The target is a YciI family protein from Saccharomonospora.

Target sequence: MYVVLLSYTAPQTEIDYRLPEHTDWLSRQYEHGLLLASGRRPGHEGEVLIARPVSLGKLEATVATDPLVLNDLVHHEIIEFSATRTGPELREVNEAVSH

Starting minibinder sequence: SELRRGARRLRRAFSSMDPSDRKAFRRALIALLRFGLEVMRLKNDPDGDEEEYEEEKREALYLFDEFERLARIREERRRREREEEEEEQ

In silico complex, binder last:
């Protein structure tokens, strides 16, 4: 399971200009079943994405197509973890019960 | 193979880009090619699941198409910007 941190590295006006394309990209990732959740960080610092346990290669390739990444408007970081404890809404991605 | 042909198209689209765009698109190119290789290993695995391979191949080709589309949009934007500058002179 993954946490993807997007940190804005450009002025807010440039971020806002690309935000509609980024929002469309997010919608496609939910439709394709990659994302479980996403949201903005406080203070206009960036965004957080929560992704299913796919291969790291698939995640890196998918994130690389984000318009914010392709326009050099963000720095991204991927944190992989084993989701061995989850709330009931995330049981399907709980790695302790997916043997 | 579709994945090898797709990878060649991806490299060609990247090579055609303005140098100022290449830094971000180069990182994306590398990530997409690595994923493409991962999927090709599924096909060559004698214990591999053919249905899993076909699904992952479809996902890789989709992402390859997205890269090509975004690269084309960037090049069209640069062409229009150059035309606007010429009209102002």

All structures and binding effects described here are computed predictions, and none has been measured.

## Trial 1: positions 25, 28 and 32

With the binder replacements F25M, A28Q and L32A, predicted binding is much weaker, so the starting design remains the incumbent, the best design so far. The original residues, all on helix 2, rest against target L70, A64 and A61, respectively. M25 and A32 make no lasting contact, and Q28 only grazes target L70. Losing this row of hydrophobic contacts probably loosens the helix, since binder E38 also loses its hydrogen bond to target S55.

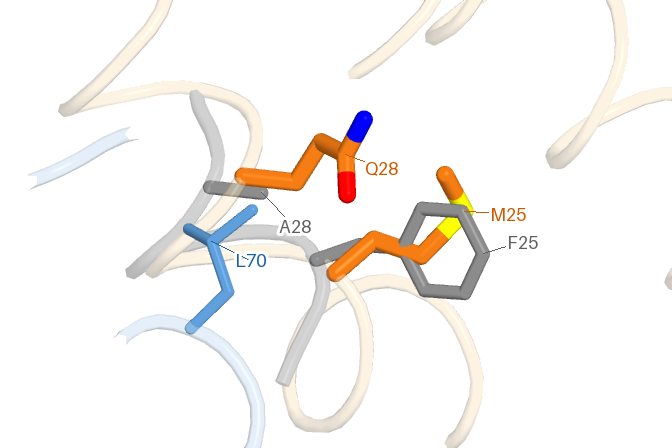
A28Q and F25M near target L70, with the old binder overlaid on the new pose (old side chains gray, new ones orange, target residues blue). Dashes in these pictures mark polar contacts in a single prediction; only those that persist from model to model count as bonds in the text.

## Trial 2: positions 25 and 63

F25Q with L63H is predicted to diminish binding sharply. Q25 still touches target L70 and hydrogen-bonds to its backbone. On helix 3, H63 keeps the leucine's contact with target T62 but exchanges A61 for a hydrogen bond to T65. Polar groups must shed water to enter an interface, and the new bonds may not repay that cost.

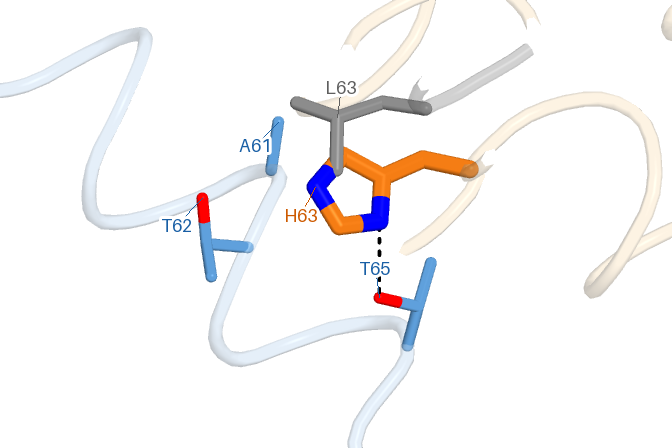
L63H beside target A61, T62 and T65.

## Trial 3: positions 48 and 62

G48A and Y62F leave predicted binding about the same, and the incumbent stays. Binder position 48 lies in a loop and engages the target in neither form. F62 lacks the hydroxyl that bonded to target R28, but its ring still lies against target H32, suggesting that the hydrogen bond is dispensable.

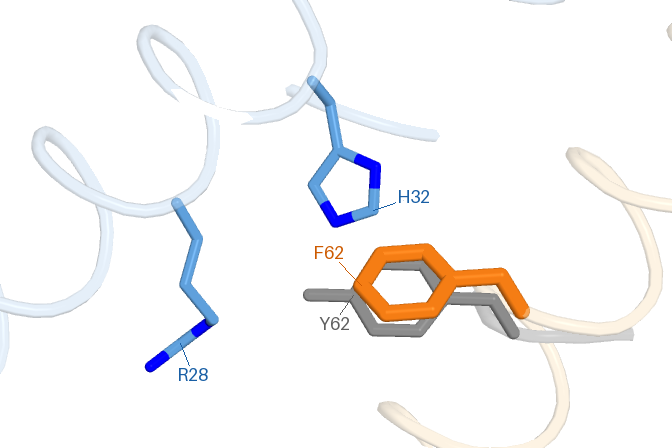
Y62F with target R28 and H32.

## Trial 4: positions 63 and 66

The pair L63I and E66R comes out roughly level in the prediction and is not kept. Isoleucine, aliphatic and the same size as leucine, preserves the packing against target A61 and T62. R66 replaces a salt bridge to target R28 with two neighboring positive charges. That bridge apparently contributes little, unless I63 offsets its loss.

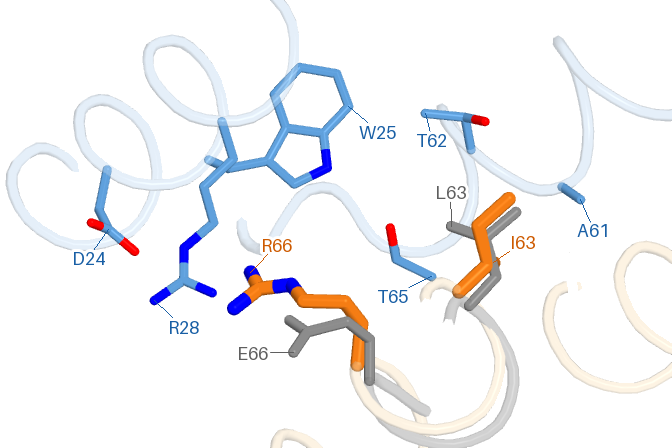
L63I and E66R with target residues including R28, A61 and T62.

## Trial 5: positions 25 and 62

A variant carrying F25L and Y62N is predicted to bind more weakly. L25 still meets target L70, whereas the short, polar N62 loses both target R28 and H32. The missing ring at binder position 62 is a plausible cause, although the smaller side chain at 25 may contribute.

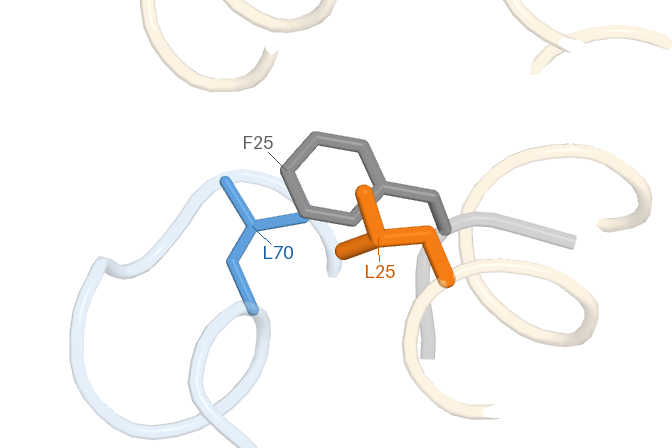
F25L next to target L70.

## Trial 6: positions 25 and 69

After F25W and R69Q, predicted binding is essentially unchanged, and the starting design stays. W25 keeps an aromatic surface against target L70 and adds a hydrogen bond to its backbone, so a larger ring seems tolerated. Q69 removes a positive charge near target R28, while binder R74 loses its bond to target N71. Gains and losses may cancel.

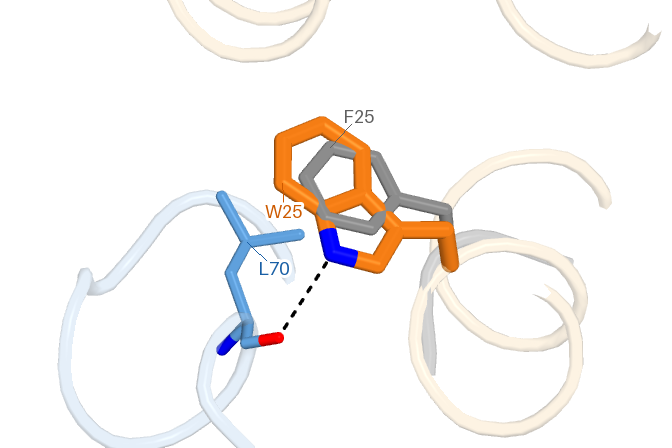
F25W next to target L70.

## Trial 7: positions 28, 56 and 59

Together, A28W, E56D and E59L are predicted to weaken binding greatly. In the incumbent, A28 sits against target A64, while E56 forms a salt bridge with target K58 and E59 lies alongside that lysine. The variant cannot be placed reliably, so its contacts are unknown. Tryptophan may be too bulky for the alanine's space, and the other replacements may reduce attraction to the lysine.

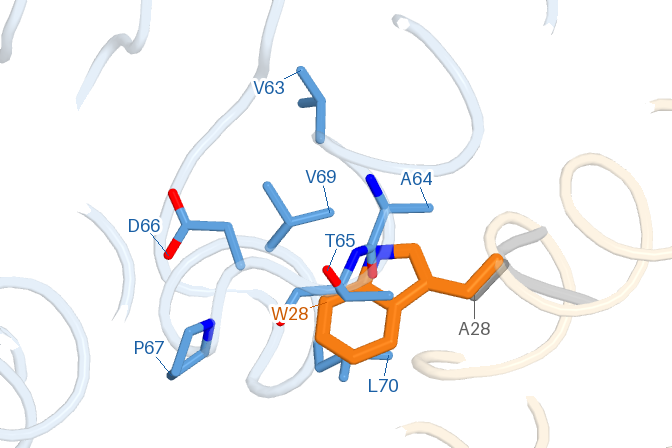
A28W overlaid on the earlier design's pose, with target residues including A64, T65 and L70.

## Trial 8: positions 62 and 63

Y62F combined with L63F comes out far behind in the prediction. Because Y62F was tolerated in trial 3, L63F is the likely cause. F62 again touches target H32, but F63 retains only target T62 and loses A61. A broad, rigid ring seems to fit poorly where leucine and isoleucine both serve, consistent with the histidine in trial 2.

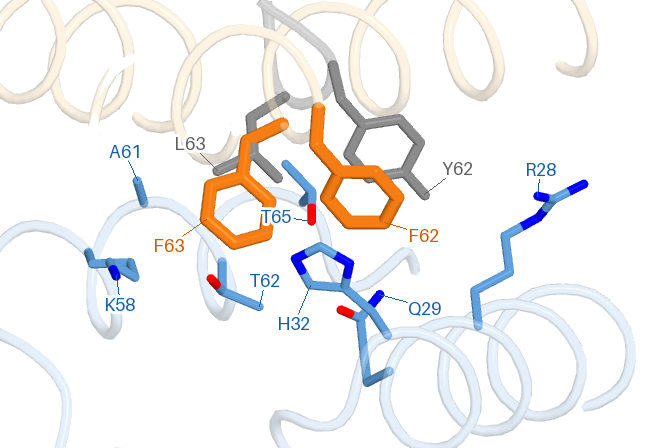
L63F and Y62F with target residues including H32, A61 and T62.

## Trial 9: positions 24 and 25

A24L and F25Y are predicted to strengthen binding, and both enter the new incumbent. Where A24 touched target L70, the longer leucine reaches target N71 and D72. Y25 keeps a ring against target L70. Helix 2 thus covers more of this patch, which may explain the gain, though the two contributions cannot be separated.

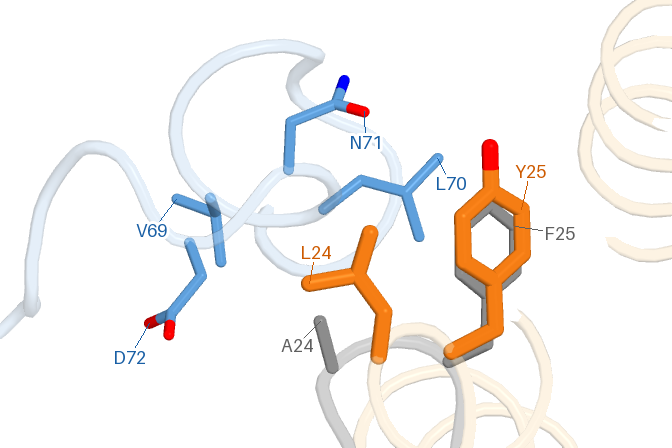
A24L and F25Y with target V69, L70, N71 and D72.

## Trial 10: positions 31, 35 and 77

With A31L, F35I and R77M, predicted binding is weaker than the new incumbent's. L31 gains packing against target A61, and M77 replaces a repulsion near target R18 with contacts to Y17 and R18. However, I35 merely brushes target G57, K58 and A61, which phenylalanine covered. That loss, with others along the interface, may outweigh the gains.

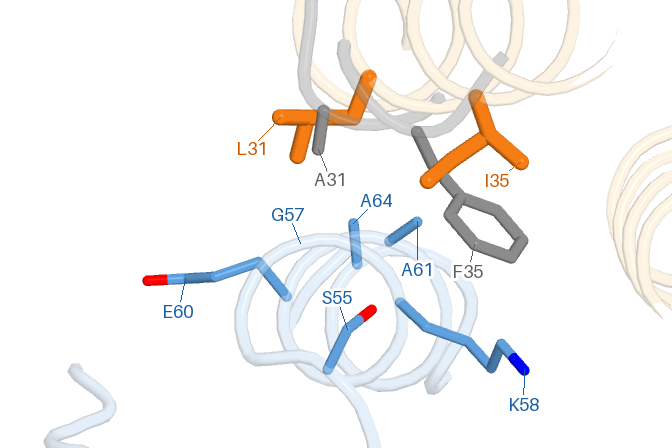
F35I and A31L with target residues including G57, K58 and A61.

## Trial 11: positions 56 and 70

Introducing E56R and L70F is predicted to diminish binding substantially. R56 puts a positive charge beside target K58, where glutamate made a salt bridge. Binder F70 still contacts target L70, but binder L24 loses target N71. Charge repulsion is the simplest explanation, although the larger ring could also disturb the fit.

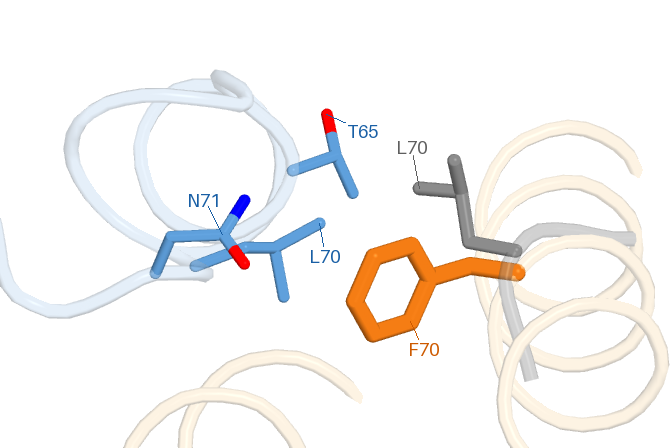
Binder L70F with target T65, L70 and N71.

## Trial 12: positions 24 and 35

The design with L24Y and F35L is predicted to bind far more weakly. Y24 holds target D72 but loses N71, and L35 holds target K58 and A61 but loses G57. Either loss could matter. Glycine leaves a shallow surface on a helix, which a flat ring may cover better than a branched side chain.

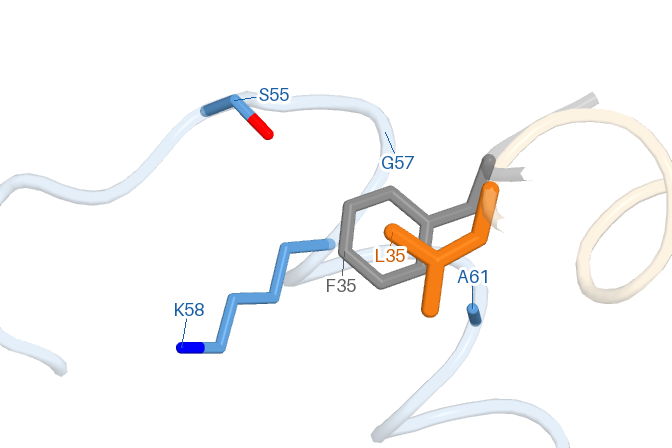
F35L with target S55, G57, K58 and A61.

## Trial 13: positions 59 and 74

E59D and R74Q are predicted to boost binding, and both are carried forward. The shorter D59 stays against target K58 and now forms a salt bridge with it. Neutral Q74 gives up arginine's hydrogen bond to target N71 but bonds to target R18, previously a like-charged neighbor. Both replacements plausibly suit helix 3 to the target's positive charges.

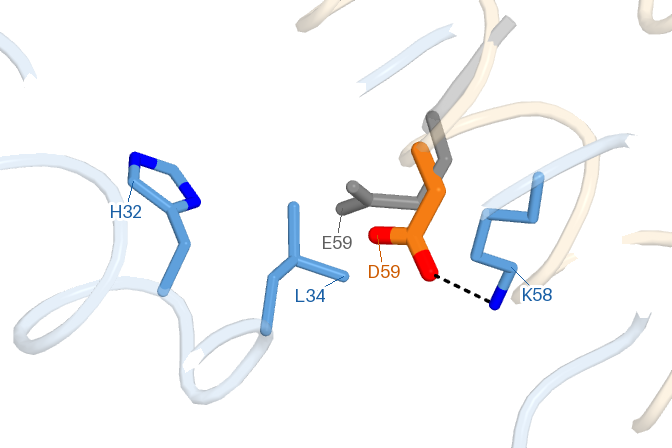
E59D with target H32, L34 and K58.

## Trial 14: positions 31, 62 and 70

The combination of A31L, Y62F and L70G comes out ahead in the prediction and becomes the incumbent. L31 rests against target E60, which alanine scarcely reached. F62 gives up a hydrogen bond to target Q29 but adds R28 to its packing against Q29, H32 and L34.

Binder G70 loses the leucine's packing against target T65, P67 and L70, while binder F67 now reaches target L70. Removing a side chain may let its neighbors settle differently. No single replacement can take the credit, especially as A31L and Y62F appeared earlier in variants that brought no gain.

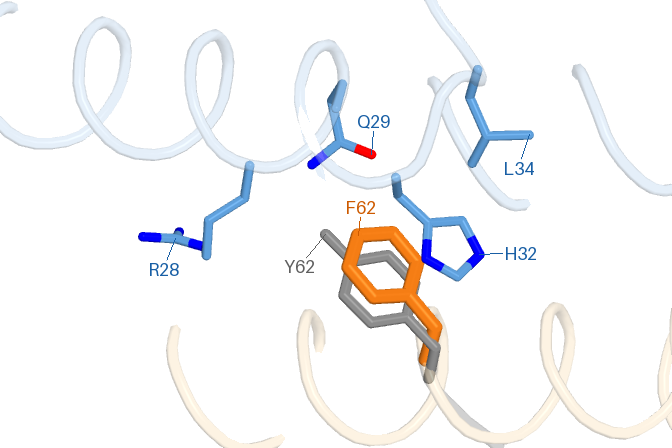
Y62F among target R28, Q29, H32 and L34.

## Trial 15: positions 24 and 25

Predicted binding is much weaker with L24F and Y25I. The binder shifts, and F24 meets target L70 instead of N71 and D72. I25 keeps neither the tyrosine's packing against target L70 and N71 nor its hydrogen bond to N71. Binder A28, L31 and L32 also lose contacts, suggesting that positions 24 and 25 help seat the whole helix.

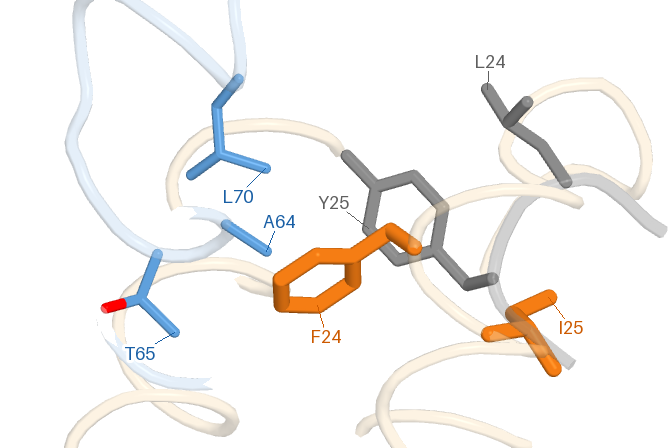
L24F and Y25I with target A64, T65 and L70, the old binder overlaid on the new pose.

## Trial 16: positions 35, 38 and 74

F35I, E38N and Q74Y together come out behind in the prediction. I35 keeps target K58 but loses G57, as leucine did in trial 12. N38 loses only a marginal contact with target G57, while Y74 forfeits the hydrogen bond to target R18 and finds no substitute. The losses at binder positions 35 and 74 seem the likelier causes.

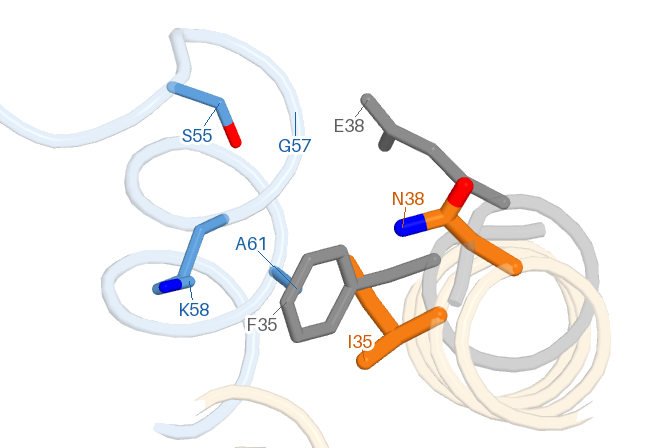
F35I and E38N with target S55, G57, K58 and A61.

## Trial 17: positions 38, 56 and 62

The replacements E38P, E56Q and F62M are predicted to weaken binding severely. Q56 loses the salt bridge to target K58, and flexible M62 retains only target H32 from the patch the ring covered. P38 has no stable target contact, and proline, lacking a backbone amide hydrogen, may distort helix 2. Any of these could contribute.

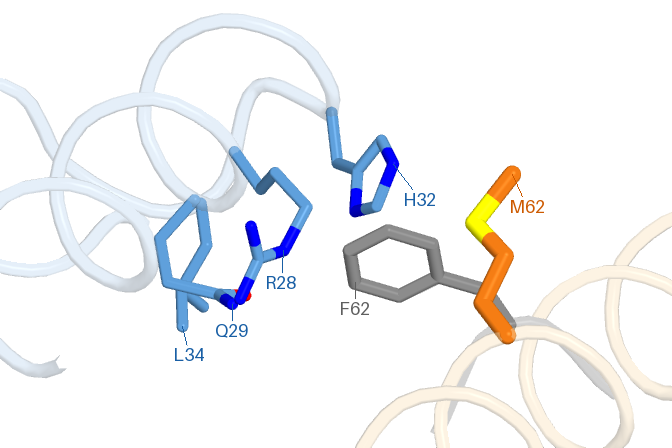
F62M among target R28, Q29, H32 and L34.

## Trial 18: positions 25 and 66

With Y25Q and E66D, the binder is predicted to bind more weakly. Q25 touches target L70 but loses the packing and hydrogen bond to N71. The shorter D66 preserves the salt bridge to target R28 but no longer packs against R28 or T65. Reduced surface contact at either position may explain the decline.

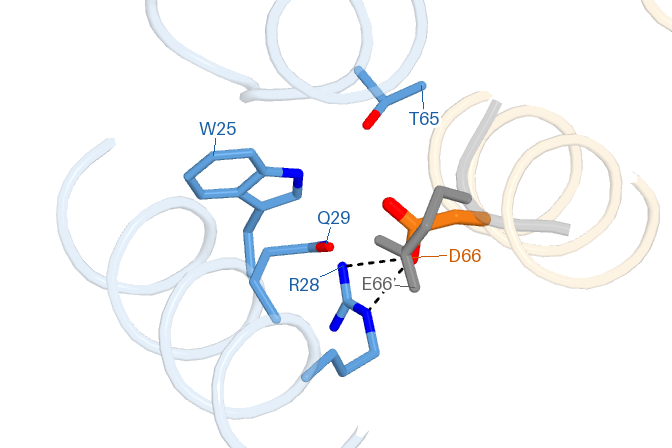
E66D with target W25, R28, Q29 and T65.

## The resulting design

The best design is the incumbent from trial 14, carrying A24L, F25Y, A31L, E59D, Y62F, L70G and R74Q. Its predicted binding is much stronger than that of the starting design.

Final sequence: SELRRGARRLRRAFSSMDPSDRKLYRRALILLLRFGLEVMRLKNDPDGDEEEYEEEKRDALFLFDEFERGARIQEERRRREREEEEEEQ

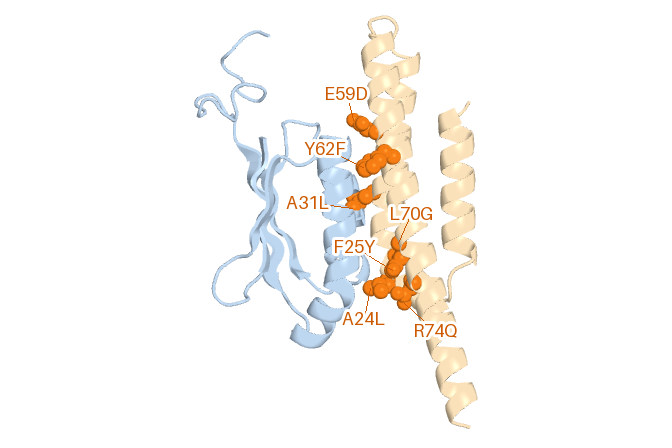
The final complex, with the target pale blue, the binder pale orange and side chains that differ from the start as orange spheres.

## What the target wants from a binder

Because replacements were tried in groups, preferences at single positions are inferences. On binder helix 2, the predictions favor a largely hydrophobic face: leucine at 24 against target N71 and D72, an aromatic ring at 25 against target L70, a small alanine at 28 against target A64, and phenylalanine at 35 over target G57 and K58. Leucines at 31 and 32 complete this face in the best design.

On helix 3, they favor an aromatic ring at 62 beside target H32, leucine or isoleucine at 63 against target A61 and T62, and the acidic pair E56 and D59 around target K58. Neutral glutamine at 74 suits target R18. Binder position 70 can do without a side chain, and the charge at 66 appears less important.

The predictions argue against bulky residues at binder position 28, rings at 24 or 63, and loss of the rings at 25, 35 or 62. Variants that replace binder E56 or put proline within helix 2 also fare poorly, and added hydrogen bonds do not reliably make up for lost hydrophobic packing.